# Minibinder variants against a Schlafen AlbA-2 domain-containing protein

The target is a Schlafen AlbA-2 domain-containing protein from a Candidatus Aenigmatarchaeota archaeon.

Target sequence: MDKEFEMLLNGKENTDLDFKLELPEPKNVAQLVTTFYNSRGGKIILGVEDETKKPIGLKDPQKTEHQFTQIIRHWCKLDKEPEIEFVKYQDKDFIVIHCPKGKDSPYFVRGEPKPRVRIGSSNMIANKEEIARLYREGSSKSQDIYPVENSTLDDLDLEK

Starting binder sequence: LREQIARAQRREKRVWAELDRKIFNAPGGLTERVQAQLDAIKRRIHAIIDRIEELERMLAAANQ

Folding the sequences together gives this model.
């Protein structure tokens, strides 16, 4: 547990990470979550100062978790909610939010006409080519579920 | 069966083209209405791909 969290702080994990001292404004939280869902997934670590990676801690992790959950349910339509992990490190409390790569991309923030993606370390508004790619990925991933992949399509002519 | 698969594959290609056109011709981005329309197109594509996979299974069984 402590070694696993230290690996996150030191950047030793082979996954996308985003460090926040505290929970950002609701729309920014939603933008960050949907960015990870539209890309390679990633982890949001709360209680850590981004520039220094200093583990400051959260004053009320349970309240923070509640606020996060309300935000994503209001501002996002996620097919699978992120896993929320409470971590204690050096007698301080942190939250690690595990965002998967979503299987039904694109994911939008409510009211926003363009989805967001992460390219390298940069979070960006997707251009039209990236939006088209997201729709293709969402269609393919929805089909990789074994029973659904073999389902019938009634708009095809069944006559031989 | 090969002919049915080929027809379904051509239909899939046409529906992908429809989805691309709707994305690229959406001035100002994808409003919630356009997002719903694109989701409907996605469902049509899912259905075509599922049918192709079913036809491919039938063809494989017939060739045993």
């Amino acid at each position: 547990m402590d070694k696993e969290f230290e690996m996150l702080l030191n950047g030793k994990e082979n996954t996308d990470l985003d460090f926040k001292l505290e929970l950002p404004e609701p729309k920014n939280v939603a933008q960050l979550v949907t960015t990870f869902y539209n890309s390679r997934g990633g982890k949001i670590i709360l209680g850590v100062e981004d520039e220094t990676k200093k583990p400051i801690g959260l004053k009320d992790p349970q309240k923070t978790e509640h606020q996060f959950t309300q935000i994503i349910r209001h501002w996002c339509k996620l097919d699978k909610e992120p896993e929320i992990e409470f971590v204690k490190y050096q007698d301080k409390d942190f939250i690690v939010i595990h965002c998967p790569k979503g299987k039904d991309s694109p994911y939008f923030v409510r009211g926003e006409p363009k989805p967001r993606v992460r390219i390298g370390s940069s979070n960006m508004i997707a251009n039209k080519e990236e939006i088209a790619r997201l729709y293709r990925e969402g269609s393919s991933k929805s089909q990789d579920i074994y029973p659904v992949e073999n389902s019938t399509l009634d708009d095809l002519d069944l006559e031989k | 069966l090969r002919e049915q698969i080929a027809r379904a594959q051509r239909r899939e290609k046409r529906v992908w083209a429809e989805l691309d056109r709707k994305i690229f011709n959406a001035p100002g981005g994808l409003t919630e209405r356009v997002q719903a329309q694109l989701d409907a197109i996605k469902r049509r594509i899912h259905a075509i791909i599922d049918r192709i996979e079913e036809l491919e299974r039938m063809l494989a069984a017939a060739n045993q």

All structures and outcomes below are computed predictions, and none has been checked by experiment.

## 1. E53->D

The mutation shortens an acidic side chain on binder helix 2, where E53 has no consistent contact with the target. The variant is predicted to bind much more weakly than the starting design, which remains the parent sequence. No reliable binding pose emerges, and the contacts do not explain why so small a change costs so much.

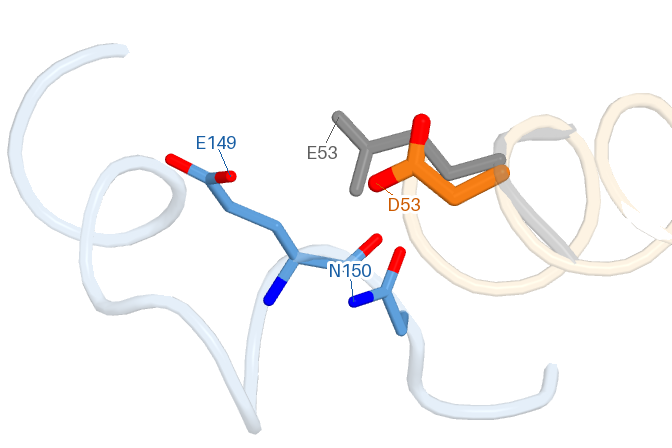
E53->D overlaid on the parent's pose, with the old side chain in gray, the new one in orange and target E149 and N150 in blue. Each close-up shows one of several predicted models, with close polar atoms joined by dashes; the text goes by what most predictions agree on, which may be fewer bonds.

## 2. L30->I and I49->F

Binder L30, in the loop between the helices, rests against target F108 and Y135 and forms a backbone-to-backbone hydrogen bond with target P113. I49, on helix 2, has no regular partner. Predicted binding is much weaker, so neither mutation is kept. The variant cannot be placed with confidence. Isoleucine branches closer to the backbone than leucine and may fit the aromatic pair poorly, but the bulky F49 could also be responsible.

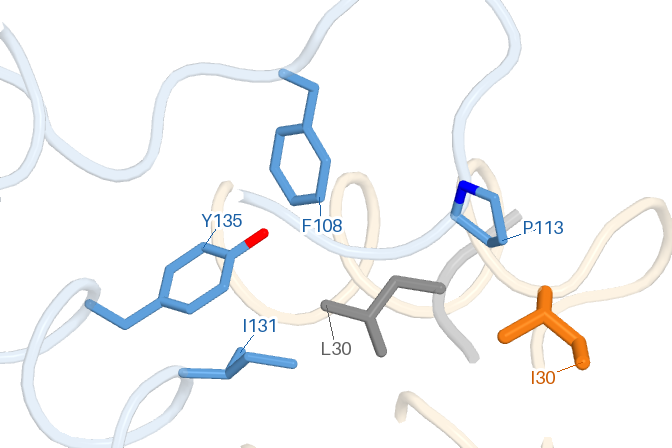
L30->I overlaid on the parent's pose, beside target F108, P113, I131 and Y135.

## 3. L30->K and R51->E

Lysine replaces the loop leucine that contacts target F108 and Y135, and the charge is reversed at R51, a helix 2 residue without a steady partner. This variant is predicted to bind far more weakly and is dropped. Its placement is uncertain. A charge against two aromatic rings may be costly to bury, although that effect cannot be separated from the change at position 51.

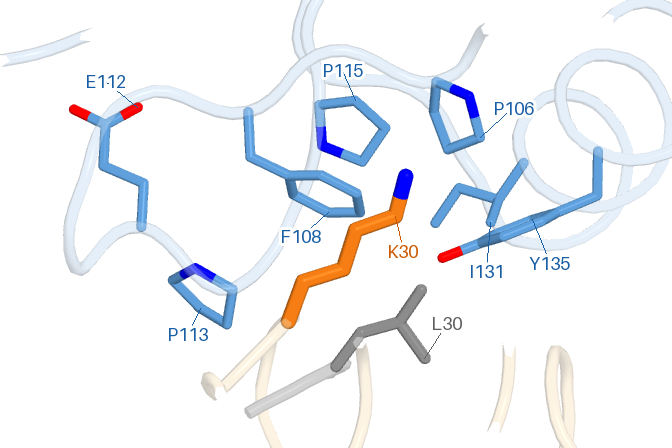
L30->K overlaid on the parent's pose, among target residues including F108, P113, I131 and Y135.

## 4. D20->L

On binder helix 1, D20 forms a salt bridge with target R136. With leucine in its place, predicted binding is essentially unchanged, and the parent sequence stays. The binder shifts, and L20 only grazes target A132. The salt bridge therefore seems dispensable, perhaps because pairing these charges gains little over leaving them in water.

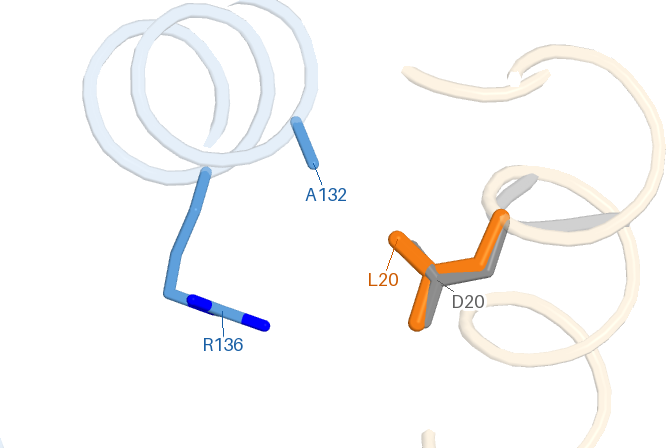
D20->L near target A132 and R136, with the parent overlaid on the new pose.

## 5. R11->E and H46->V

R11, on binder helix 1, has no persistent target contact at this stage, while H46, on helix 2, lies against target S139. The double mutant is predicted to bind more weakly and is set aside. It has no dependable pose. Valine cannot make side-chain hydrogen bonds and may suit the serine's surroundings poorly, but the charge reversal could contribute as well.

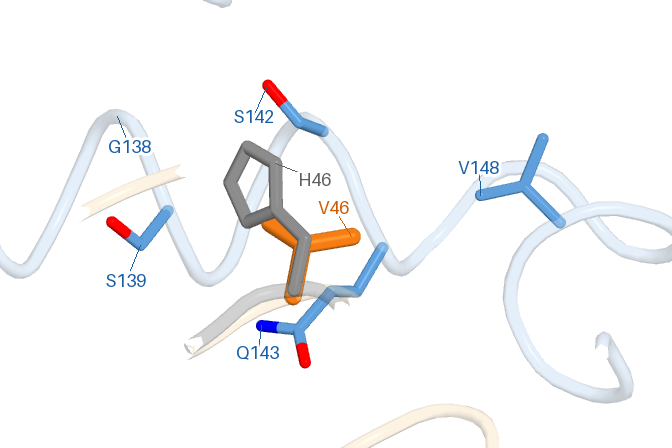
H46->V overlaid on the parent's pose, near target G138, S139, S142 and Q143.

## 6. L19->F and L30->I

Both binder leucines touch target Y135, L19 from helix 1 and L30 from the loop, where it also meets target F108 and P113. Much weaker binding is predicted, and both leucines stay. The bound arrangement is unresolved. The packing around Y135 may depend on shape as well as hydrophobicity. L30->I is shared with variant 2, which casts suspicion on it without isolating its effect.

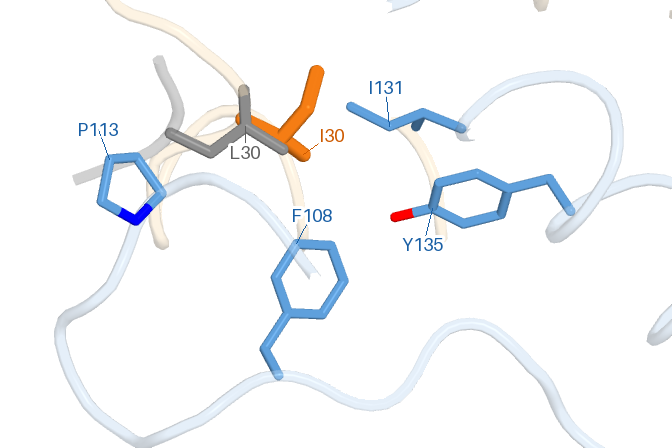
L30->I with target F108, P113, I131 and Y135.

## 7. H46->Q

The helix 2 histidine that sits against target S139 becomes glutamine. This variant is predicted to bind more tightly and becomes the parent sequence. In a shifted pose, Q46 hydrogen-bonds to both the backbone and the side chain of target S140, while binder K42 loses its packing against target Y135. The flexible amide can both donate and accept hydrogen bonds, which probably suits this polar end of the target helix.

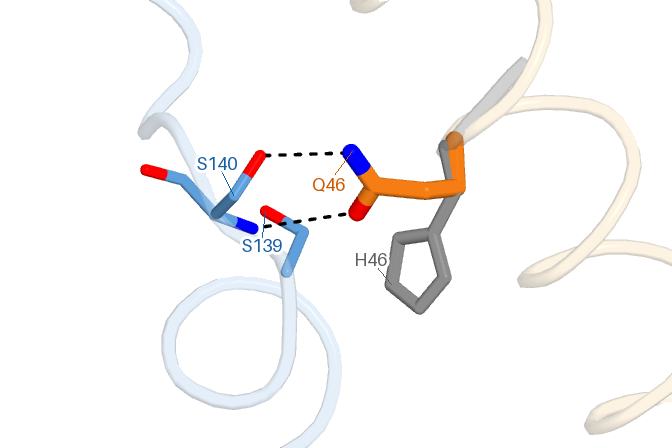
H46->Q beside target S139 and S140, with the previous parent overlaid on the new pose.

## 8. Q46->F

Phenylalanine replaces the binder glutamine that hydrogen-bonds to target S140. Predicted binding weakens, so Q46 is retained. The pose moves again: F46 leans on target S139, the bonds to S140 disappear, and binder I49 loses a contact that it makes with target K141 in the parent. Packing by a nonpolar ring apparently does not make up for the amide's hydrogen bonds.

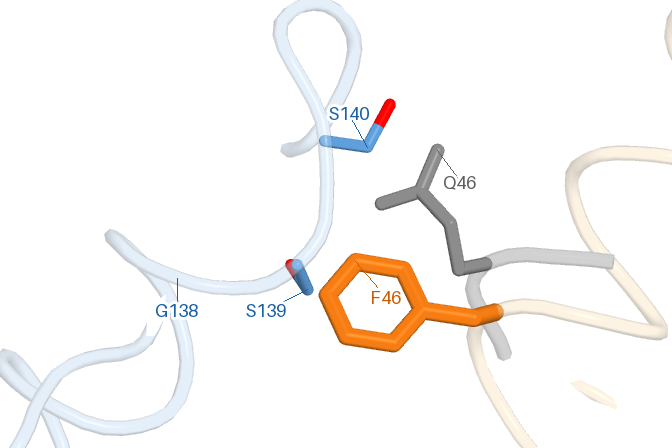
Q46->F with target G138, S139 and S140.

## 9. L19->Q and D20->E

Two neighbors on binder helix 1 change: L19, which contacts target Y135, and D20, which pairs with target R136. The variant is predicted to bind more tightly, and both mutations join Q46 in the parent sequence.

Q19 still lies against Y135 and adds a hydrogen bond to target S139, whereas E20 has no lasting contact. As the binder shifts, its K42 and I45 gain packing against S139, and its R43 gains a salt bridge with target D104. Binder W16 leaves Y135, and Q46 trades its bonds to target S140 for bonds to target D104 and the G138 backbone. Glutamine's combination of packing and hydrogen bonding is a plausible source of the gain, but neither mutation is tested alone.

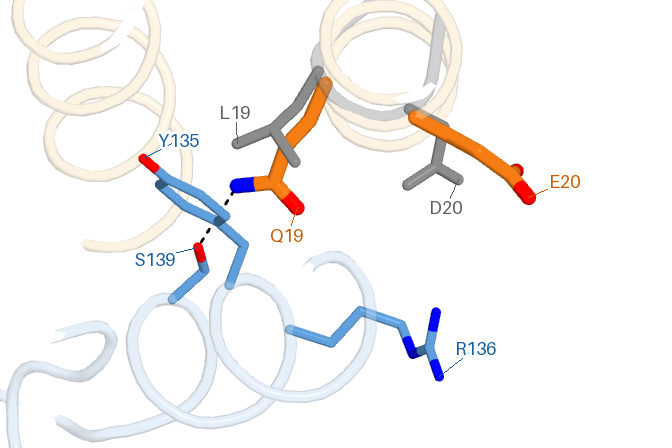
L19->Q and D20->E near target Y135, R136 and S139, with the previous parent overlaid on the new pose.

## 10. I45->L

I45, on binder helix 2, now rests on target S139. Exchanging it for leucine makes no appreciable difference to predicted binding, and the parent sequence keeps isoleucine. L45 touches the same serine, suggesting that this contact accepts either branching pattern in a nonpolar side chain of this size.

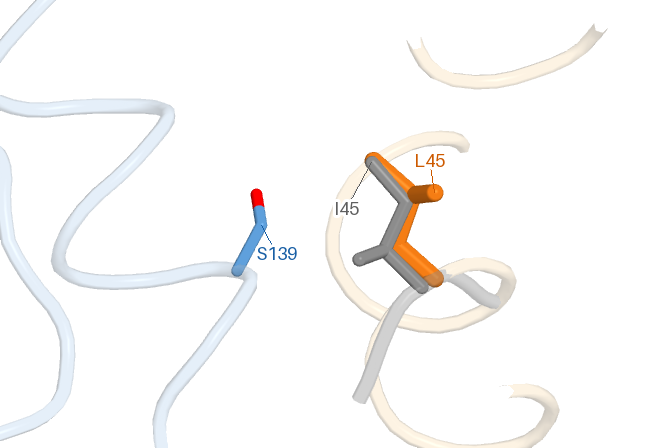
I45->L with target S139.

## 11. Q46->T and R51->H

Binder Q46 hydrogen-bonds to target D104 and the G138 backbone and also contacts target S139 and Q143. R51 has no steady part in the interface. Together the mutations are predicted to make binding much weaker, and both are discarded. No trustworthy pose is available. Threonine may be too short to reach glutamine's partners, though an effect of H51 cannot be excluded.

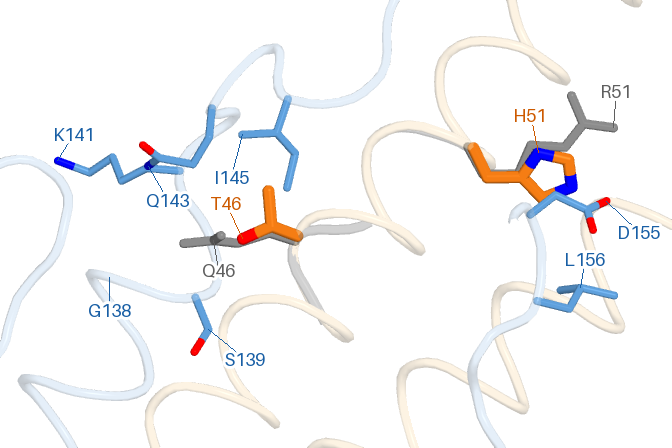
Q46->T and R51->H overlaid on the parent's pose, with target residues including G138, S139, Q143 and D155.

## 12. D50->H

D50, one turn beyond Q46 on binder helix 2, forms a hydrogen bond with target S142. The histidine variant is predicted to bind far more weakly and is not carried forward. Its position on the target is uncertain. A compact carboxylate is a good acceptor for a serine hydroxyl, and the larger, mostly neutral ring may fail to reproduce that arrangement.

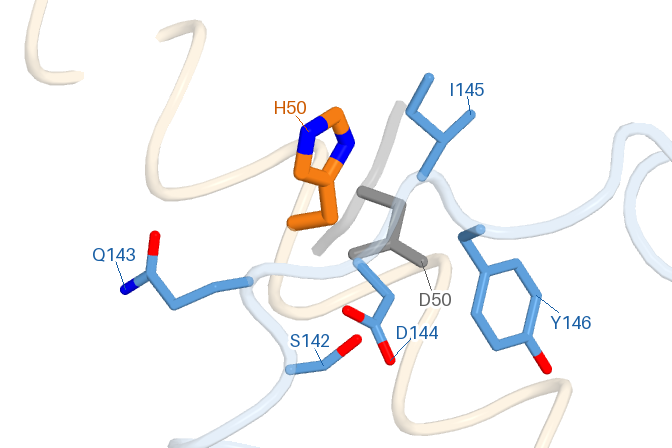
D50->H with target S142, Q143, D144, I145 and Y146.

## 13. E53->N

In the current parent, binder E53 just brushes target S142. Asparagine leaves predicted binding about the same, so the parent sequence is unchanged. N53 has no regular partner, and binder Q46 loses its contact with target Q143. Neither contact appears essential. Asparagine is as short as aspartate, so length alone is an unlikely explanation for variant 1, although the parents differ.

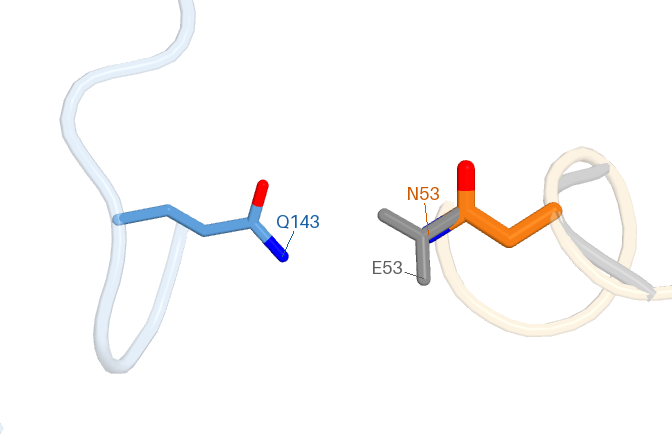
E53->N near target Q143, with the parent overlaid on the new pose.

## 14. A26->K and I48->G

The backbone of binder loop residue A26 hydrogen-bonds to target K128, and I48, on helix 2, sits against target L158. Predicted binding falls sharply with this pair, which is rejected. The complex cannot be modelled reliably. Either mutation could be at fault: lysine brings a positive charge near K128, while glycine removes a hydrophobic side chain and tends to loosen helices.

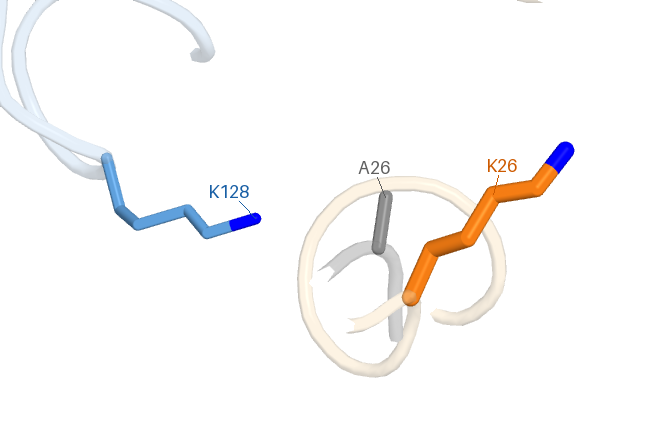
A26->K overlaid on the parent's pose, beside target K128.

## 15. R11->M and I48->L

Binder R11 and I48 both contact target L158 in the parent, one from each helix. The variant is predicted to bind much more weakly, and both original residues stay. No convincing pose is found. Methionine and leucine are ordinarily good partners for a leucine, so the loss may reflect a need for arginine's charge, isoleucine's shape or both.

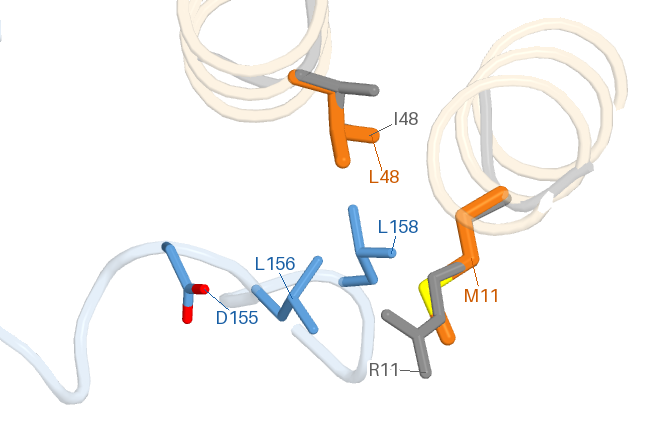
R11->M and I48->L overlaid on the parent's pose, near target D155, L156 and L158.

## 16. R11->E

This time the charge reversal is made alone, at the binder arginine that lies against target L158. The prediction is for much weaker binding, and R11 is kept. The binder adopts a different pose, in which E11 has no consistent target contact. Glutamate offers less aliphatic length for packing and may be repelled by the acidic target residues around L158, such as D155 and D157.

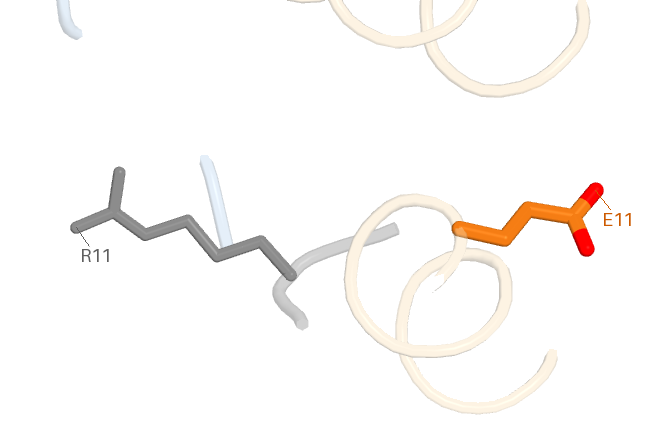
R11->E with the parent overlaid on the new pose and no target residue close enough to be drawn.

## 17. I48->P

Proline replaces the helix 2 isoleucine that meets target L158. This variant is predicted to bind far more weakly, leaving the parent sequence as it is. Its new contacts cannot be assigned with confidence. Proline lacks the backbone NH needed within a helix, so it probably distorts the segment carrying binder Q46 and D50.

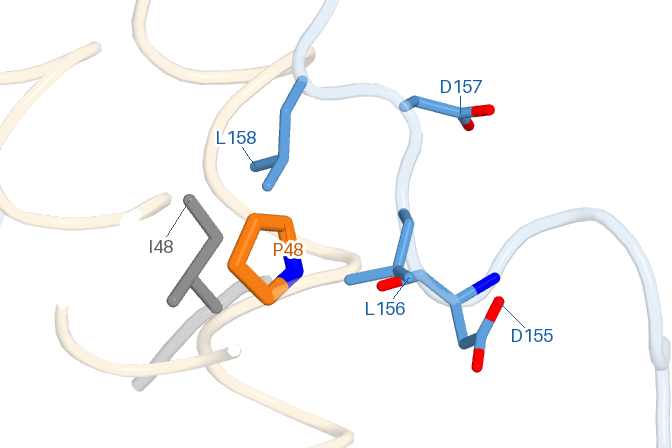
I48->P overlaid on the parent's pose, with target D155, L156, D157 and L158.

## 18. A26->R

Arginine replaces the small loop residue whose backbone bonds to target K128. Binding is predicted to be much weaker, and alanine is retained. The variant has no well-defined pose. A long, positive side chain may repel K128 or disturb the loop, an interpretation that also fits the lysine in variant 14.

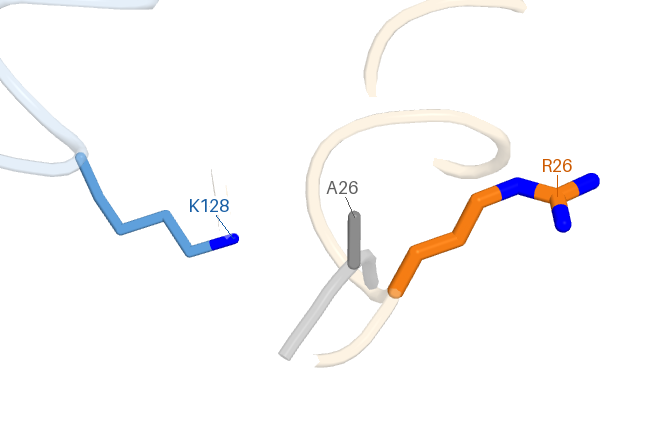
A26->R overlaid on the parent's pose, next to target K128.

## The final design

The best design is variant 9, which carries L19->Q, D20->E and H46->Q. It is predicted to bind much more tightly than the starting design, and its interface is modelled with confidence.

Final binder sequence: LREQIARAQRREKRVWAEQERKIFNAPGGLTERVQAQLDAIKRRIQAIIDRIEELERMLAAANQ

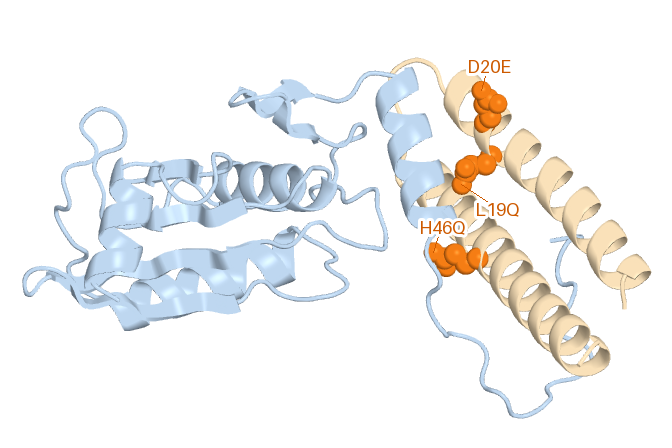
The whole final complex, with the target in pale blue, the binder in pale orange and the side chains changed from the start as orange spheres.

## What the target wants from a binder

The predictions favor a hydrophobic center bordered by polar contacts. Binder I23, L30 and L38 gather around target Y135, with L30 and Q35 also covering target F108. Binder W16 and F24 lie along the same target helix as Y135. Of these positions only 30 is varied, always alongside another mutation, and leucine remains the safest choice there.

Around target S139 and D104, side chains able to hydrogen-bond are favored. Glutamine at binder position 46 has the most direct support, while glutamine at 19 is supported only together with E20. Binder K42 and R43 supply positive charges for target D104, and aspartate is preferred to histidine at position 50, opposite target S142. Beside target L158, the predictions favor keeping binder R11 and I48.

There is some freedom at binder position 20, whose salt bridge appears unnecessary, and at 45, which accepts leucine. Position 53 tolerates asparagine, despite an unexplained loss with aspartate. The changes to avoid, on these predictions, are a large positive residue at 26, an acid at 11, a nonpolar ring at 46 and a helix breaker at 48.